Interviewer: The target is YfaZ from Gammaproteobacteria: MLRRVLLTLVLLGTAGSLQAQELEIALSDEMAEAILADRTSQGRNQSARYGGGVLYNEDKDLLGHLFLTVNNEVEGRWQPVTFGVGVKLYGADLDRSEETVAALAVGGNVGIGIPANIPLAVVLQGYISPNITTGGDADRVTEGHVRLEAEIVSGAHAFVGYRQIKFHMDTFRDERVDDGLHAGLRLQF
The starting design is a 63-residue minibinder: SEEAQKLSVEINKAALEFLKEDEDPYSDAEIALYRSIRDMHRNSGSPYAQEPADLVEEFLNAI

Predicted structure:
């Protein structure tokens, strides 16, 4: 039951966040995900963000990931721009096909502030793994998302977006662990 | 931030109310997980964690 899994991940994530700086919960009609993360300043305009998460979907696929990103803030003509680069390590148990996959991917993100009454931003993110760092029954992972994020109170962001996480299998099929609209919250403690 | 911690407490309340509505039986593994979640909150030093711990305990007694 995806609903029970989502609610259980929320409870587990809030308990785990007693040891972490950030909790992110995302949901759709097809998947649920929880992420715990920490952030470390690397300079005046630079930070590192690292952590991990778990995603479960209606196909009973289980995806775990670990990530590390380095981000910089650059001011544009109208509003602040941020960008980052990073790596992600994926591991997934794809229940429908009974396949296990792993991948090490590189990618990045861009965030663009939108002038509004509340702090808003559009965030783009993408990751891709080379074949040589992809294993199991897959030869590549790709991930992309676009989100609209709003700071609803200090230290809490709500978001809506679209994400695709796809494993390109050795049999020339694609396995989509996530492919759709989602909404969620990110809490910073 | 204190606001995020307060929101986390409210999120736990809402999640447990929805979990109580689930008609499917809970497995022994799920029950053990909820007990671990209660204990993680209870054993923390956070004043914000004690109400969530109490709420999880009430949920465990109801299922």
């Amino acid at each position: 039951m995806l609903r029970r899994v989502l609610l259980t991940l929320v409870l587990l994530g809030t308990a785990g966040s007693l040891q972490a700086q950030e909790l992110e919960i995302a949901l759709s009609d097809e998947m649920a995900e929880a992420i715990l993360a920490d952030r470390t300043s690397q300079g005046r305009n630079q930070s590192a963000r690292y952590g991990g998460g778990v995603l479960y979907n209606e196909d009973k696929d289980l995806l775990g990931h670990l990530f590390l990103t380095v981000n910089n803030e650059v001011e544009g003509r109208w509003q602040p721009v941020t960008f980052g680069v990073g790596v992600k390590l994926y591991g997934a148990d794809l229940d429908r096909s009974e396949e296990t996959v792993a991948a090490l991917a590189v990618g990045g993100n861009v965030g663009i502030g939108i002038p509004a009454n509340i702090p808003l931003a559009v965030v783009l993110q993408g990751y891709i793994s080379p074949n040589i760092t992809t294993g199991g029954d897959a030869d590549r992972v790709t991930e992309g998302h676009v989100r609209l994020e709003a700071e609803i109170v200090s230290g809490a962001h709500a978001f809506v977006g679209y994400r695709q996480i796809k494993f390109h299998m050795d049999t020339f099929r694609d396995e989509r662990v996530d492919d759709g609209l989602h909404a969620g919250l990110r809490l910073q403690f | 931030s204190e606001e995020a911690q307060k929101l986390s407490v409210e999120i736990n309340k809402a999640a447990l109310e929805f979990l109580k509505e689930d008609e499917d039986p809970y497995s022994d593994a799920e029950i053990a997980l909820y007990r671990s979640i209660r204990d993680m909150h209870r054993n923390s030093g956070s004043p914000y964690a004690q109400e969530p711990a109490d709420l999880v305990e009430e949920f465990l007694n109801a299922i």
Where do they meet?

Designer: The binder's three helices gather around the target's N-terminal helix, which presents Arg4 and then a largely hydrophobic stretch including Leu7, Leu11 and Leu18. The start of the binder's first helix also reaches the target's C-terminal Leu187 and Phe189. Every structure here, and every gain, loss or lack of change in binding, is a computed estimate rather than a measurement.

Interviewer: What happens with alanine 4 to asparagine in the binder's first helix, plus proline 25 to tryptophan in the following loop?

Designer: The pair is predicted to weaken binding. Originally, Ala4 rests against target Phe189, and the backbone of Pro25 hydrogen-bonds to target Arg4. The variant has no reliable placement on the target, so its contacts are unknown and neither substitution can be singled out.

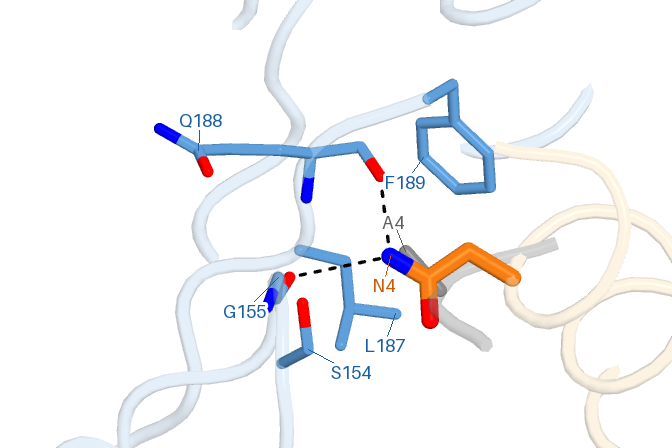
Alanine 4 to asparagine near target Leu187 and Phe189, with the old side chain gray, the new one orange and target residues blue. Dashes in these pictures mark polar contacts in a single prediction; a bond that most other predictions lack is treated as absent in the text.

Interviewer: And serine 1 to leucine at the N-terminus, with leucine 7 to methionine in the first helix?

Designer: Predicted binding weakens. Ser1 hydrogen-bonds to the backbones of target Ser154 and Gln188, while binder Leu7 lies against target Leu187. Losing the serine hydroxyl could matter, as could the more flexible methionine, but the modelled complex is too uncertain to say.

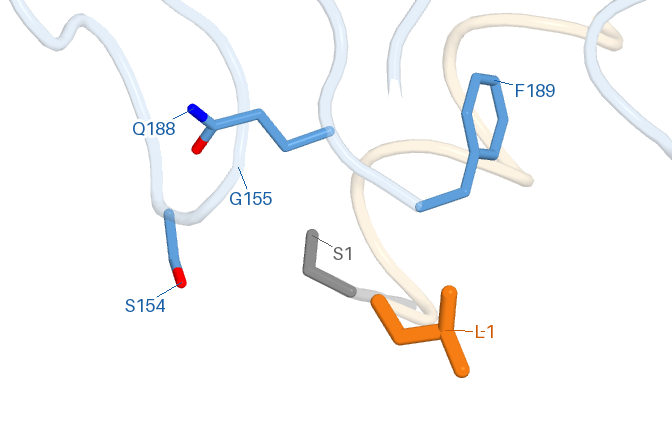
Serine 1 to leucine beside target Ser154 and Gln188.

Interviewer: What about alanine 15 to glutamine and phenylalanine 18 to alanine, both in the first helix?

Designer: Together they are predicted to weaken binding. In the starting design, Ala15 touches target Leu11 and Phe18 touches target Leu7. No dependable arrangement emerges for the variant. Adding a polar group and removing a ring may each suit these leucines poorly.

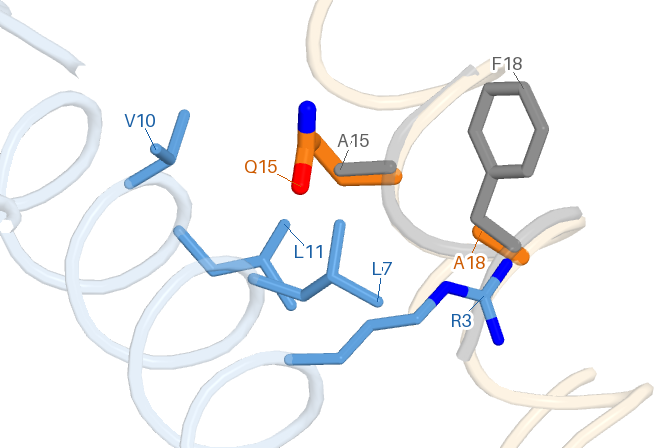
Alanine 15 to glutamine and phenylalanine 18 to alanine, with target Leu7 and Leu11.

Interviewer: How does serine 44 to leucine fare in the second helix?

Designer: It weakens predicted binding. Ser44 sits against target Leu18, which might seem to invite a hydrophobic partner, yet the leucine variant docks without any certainty. Perhaps there is only room for a small side chain.

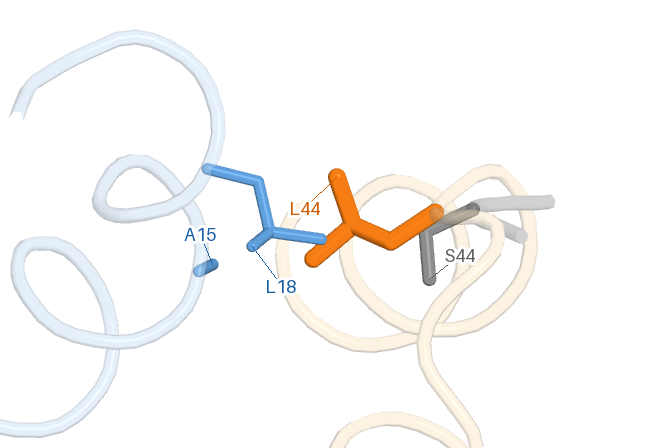
Serine 44 to leucine near target Ala15 and Leu18.

Interviewer: And serine 1 to threonine on its own?

Designer: That is predicted to weaken binding too. Threonine keeps a hydroxyl, but the binder's position becomes uncertain. Its branching, like leucine's bulk, may fit badly where Ser1 meets the backbone of target Ser154.

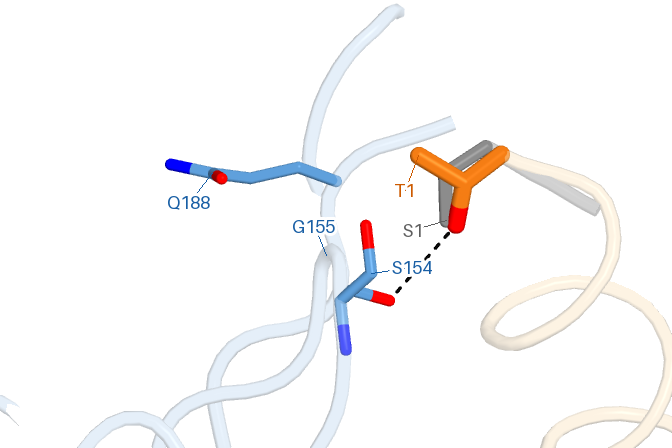
Serine 1 to threonine beside target Ser154, Gly155 and Gln188.

Interviewer: What comes of serine 8 to tyrosine in the first helix, with aspartate 24 to methionine in the loop?

Designer: Binding is expected to weaken. Ser8 touches target Phe189, and the backbone of Asp24 hydrogen-bonds to target Arg4. The variant adds a large ring and removes a negative charge near that arginine. Without a trustworthy structure, either could be responsible.

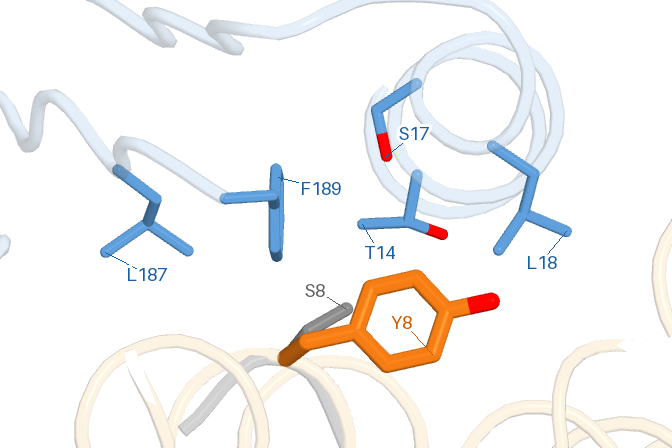
Serine 8 to tyrosine among target Thr14, Leu187 and Phe189.

Interviewer: What about leucine 7 to tyrosine and leucine 16 to alanine in the binder's first helix?

Designer: The prediction is weaker binding, with no settled binding mode. Binder Leu7 originally meets target Leu187, and binder Leu16 meets target Leu11. Both leucine pairings are altered at once, so their contributions can't be separated.

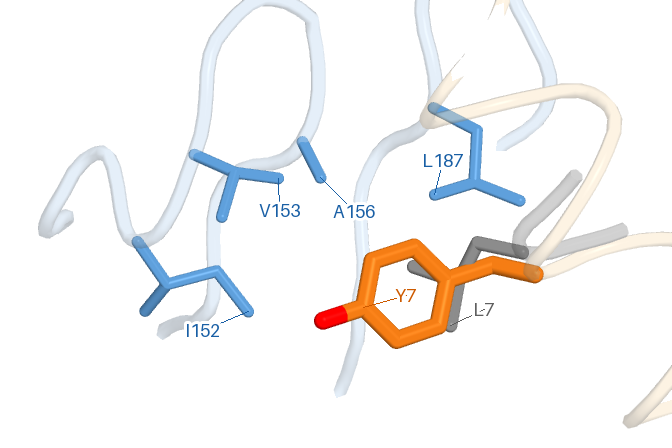
Leucine 7 to tyrosine near target Val153 and Leu187.

Interviewer: And aspartate 24 to glutamate alone?

Designer: Predicted binding is essentially unchanged, so the starting design remains the best design so far. Glu24 makes the same backbone hydrogen bond to target Arg4. The charge is retained and the bond uses the main chain, which probably explains why the extra length matters little.

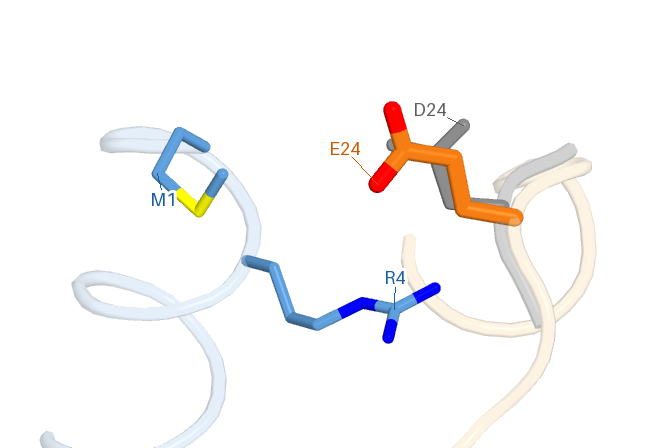
Aspartate 24 to glutamate beside target Met1 and Arg4.

Interviewer: What does valine 56 to phenylalanine do in the third helix?

Designer: It is predicted to strengthen binding greatly, and this becomes the best design so far. Val56 has no lasting contact with the target, whereas Phe56 reaches target Leu11. Binder Ala4 also gains target Leu187. Meanwhile, binder Leu19 and Tyr34 lose contact with target Leu11, and Phe18 with target Leu7. My inference is that the large nonpolar ring fills a space beside Leu11 well enough to outweigh those losses.

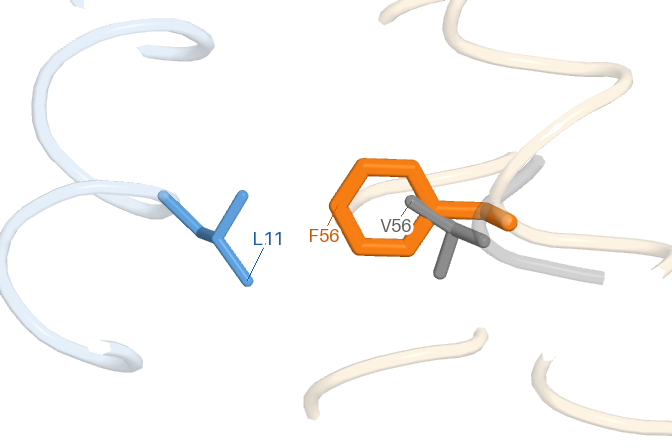
Valine 56 to phenylalanine next to target Leu11.

Interviewer: From that design, what about phenylalanine 56 to histidine?

Designer: Predicted binding weakens sharply. His56 only grazes target Leu11, although binder Ile37 now touches that leucine and Ala49 touches target Leu18. A smaller, more polar ring seems a poor replacement against a hydrocarbon side chain.

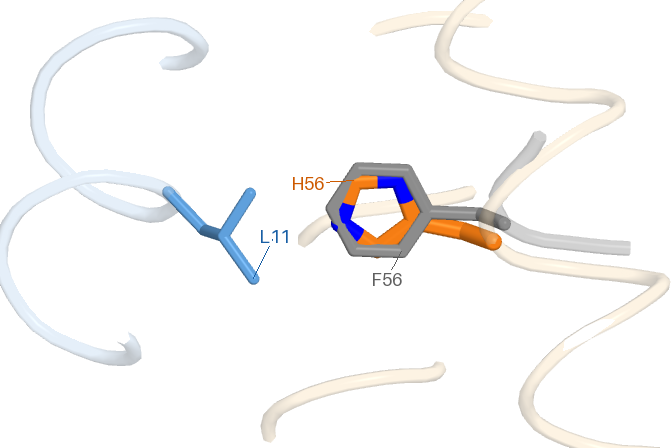
Phenylalanine 56 to histidine next to target Leu11.

Interviewer: And leucine 19 to phenylalanine, late in the binder's first helix?

Designer: It is predicted to weaken binding substantially. Leu19 lies against target Arg4 and Leu7. Phe19 keeps both and adds target Leu11, while binder Phe18 regains target Leu7 and Ile37 meets target Leu11. These added contacts don't explain the loss, though the ring may crowd a space that Phe56 already fills.

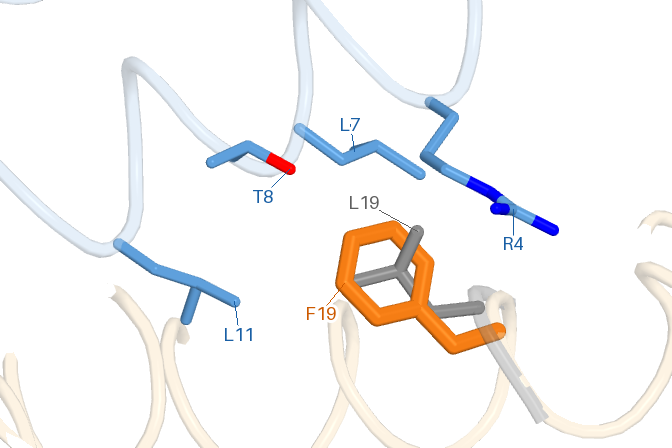
Leucine 19 to phenylalanine among target Arg4, Leu7, Thr8 and Leu11.

Interviewer: How about phenylalanine 56 to asparagine?

Designer: Much weaker binding is predicted. Asn56 hardly reaches target Leu11. Binder Leu19 and Tyr34 return to that leucine, and Phe18 to target Leu7. However, binder Ala4 loses target Leu187, Asn12 loses target Leu11, and Leu19 loses target Arg4. A short polar amide apparently can't supply the ring's nonpolar surface.

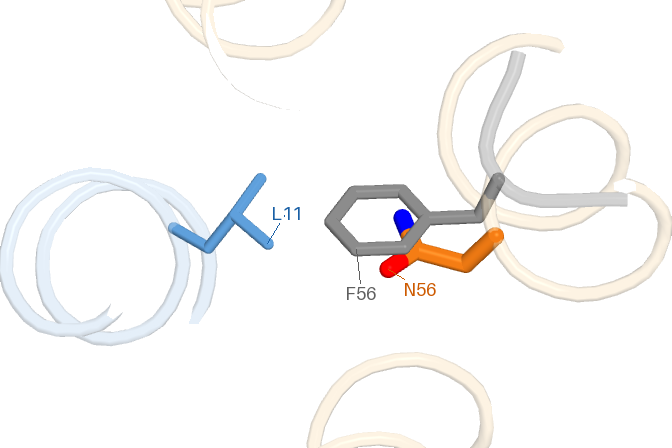
Phenylalanine 56 to asparagine next to target Leu11.

Interviewer: What happens with serine 8 to leucine and aspartate 24 to glutamate, keeping Phe56?

Designer: This variant is predicted to strengthen binding, and both substitutions carry forward into the best design so far. Where Ser8 touches just target Phe189, Leu8 also reaches target Thr14 and Leu187, bridging the target's helix and its C-terminal end. Glu24 keeps the backbone bond to target Arg4, and binder Ile37 gains target Leu11. Glu24 alone is neutral in the starting design, so Leu8 is the likelier contributor, though it is never tested alone.

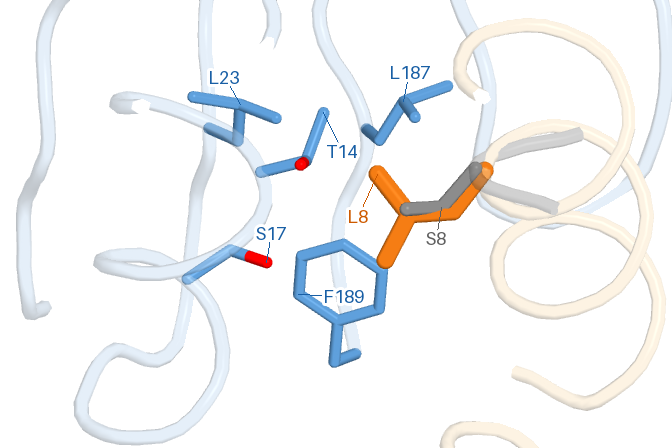
Serine 8 to leucine among target Thr14, Leu187 and Phe189.

Interviewer: And glutamate 3 to alanine in the first helix, with isoleucine 37 to leucine in the second?

Designer: They leave predicted binding about the same and aren't kept. Ala3 touches target Val153 just as Glu3 does, and Leu37 retains the isoleucine's contacts with target Leu11 and Leu12. This suggests that the charge at position 3 and the exact branching at 37 aren't critical, although opposing effects could cancel.

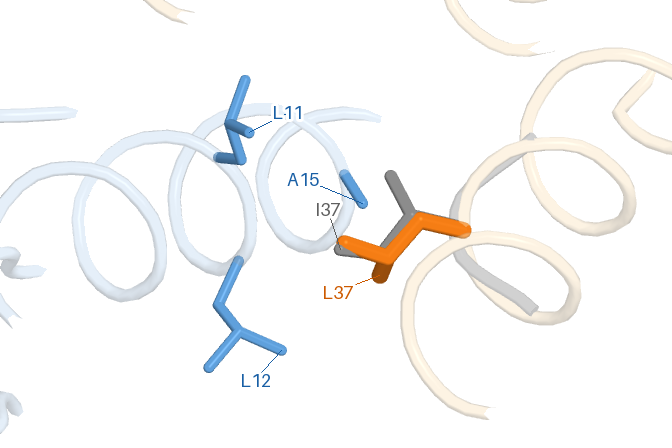
Isoleucine 37 to leucine beside target Leu11, Leu12 and Ala15.

Interviewer: What about leucine 8 to tyrosine and isoleucine 11 to lysine, in the binder's first helix?

Designer: They are predicted to weaken binding severely, and the complex can't be modelled with confidence. Beforehand, binder Leu8 nestles among target Thr14, Leu187 and Phe189, and Ile11 lies against target Ile25 and Leu185. Tyrosine may be too bulky, and lysine brings a charge to a hydrophobic patch. Both Tyr8 variants lose ground, but each carries another substitution, so the cause remains open.

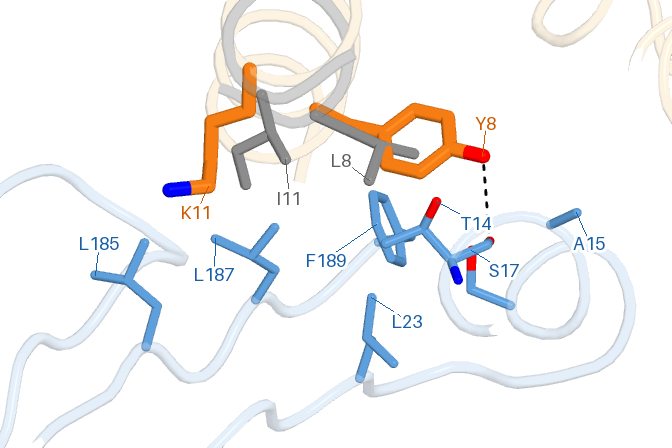
Leucine 8 to tyrosine and isoleucine 11 to lysine, with target Thr14, Leu185, Leu187 and Phe189.

Interviewer: And phenylalanine 56 to valine, with Leu8 and Glu24 in place?

Designer: Predicted binding weakens markedly. Val56 again makes no sustained contact with the target, and binder Leu8 loses target Leu187. Binder Tyr34 gains target Leu11 and Ala49 gains target Leu18, without making up the loss. Alongside histidine and asparagine, this suggests that position 56 needs reach as well as hydrophobicity.

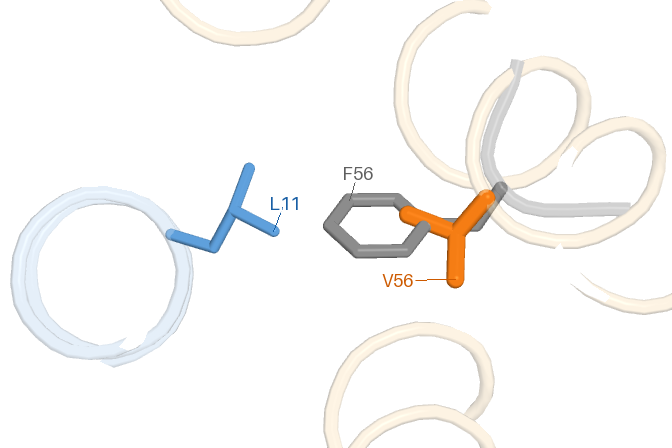
Phenylalanine 56 to valine near target Leu11.

Interviewer: Which design is best overall?

Designer: The one with serine 8 to leucine, aspartate 24 to glutamate and valine 56 to phenylalanine. It has a confidently modelled interface and is predicted to bind far more strongly than the starting design.
Its sequence is: SEEAQKLLVEINKAALEFLKEDEEPYSDAEIALYRSIRDMHRNSGSPYAQEPADLFEEFLNAI

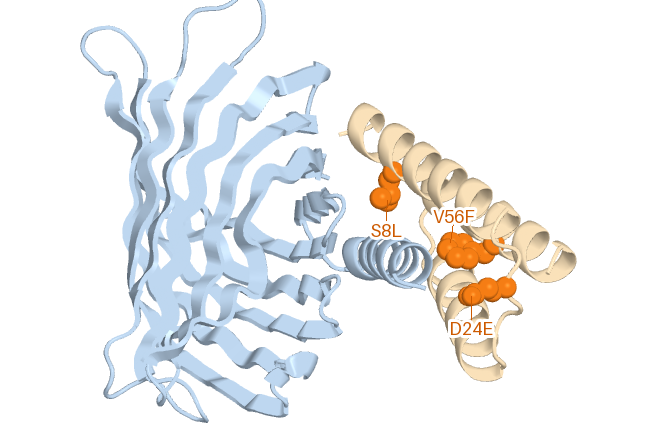
The whole final complex, with the target pale blue, the binder pale orange and the side chains that differ from the start as orange spheres.

Interviewer: So what does this target want from a binder?

Designer: The predictions favor a nonpolar enclosure around target Leu11. The clearest preference is phenylalanine at binder position 56, alongside Ala15, Leu16 and either isoleucine or leucine at 37. They also favor an aliphatic face on the binder's first helix, with Leu7, Leu8 and Ile11 covering target Ile25, Leu185, Leu187 and Phe189 between them, although that evidence comes from paired substitutions.

The favored design keeps polar anchors too. Binder Ser1 hydrogen-bonds to target Ser154 and Gln188, Asn12 to target Thr14, and Tyr34 to target Thr8. Target Arg4 forms salt bridges with binder Asp22 and Glu30 and hydrogen bonds with the backbone at 24 and 25. Either acidic residue serves at 24.

The predictions argue against small or polar side chains at binder position 56, and against extra bulk where Ser1, Leu19 and Ser44 sit. Tyrosine at 8 and lysine at 11 also call for caution. What they favor is a side chain sized to its space, since added contacts alone don't ensure stronger predicted binding.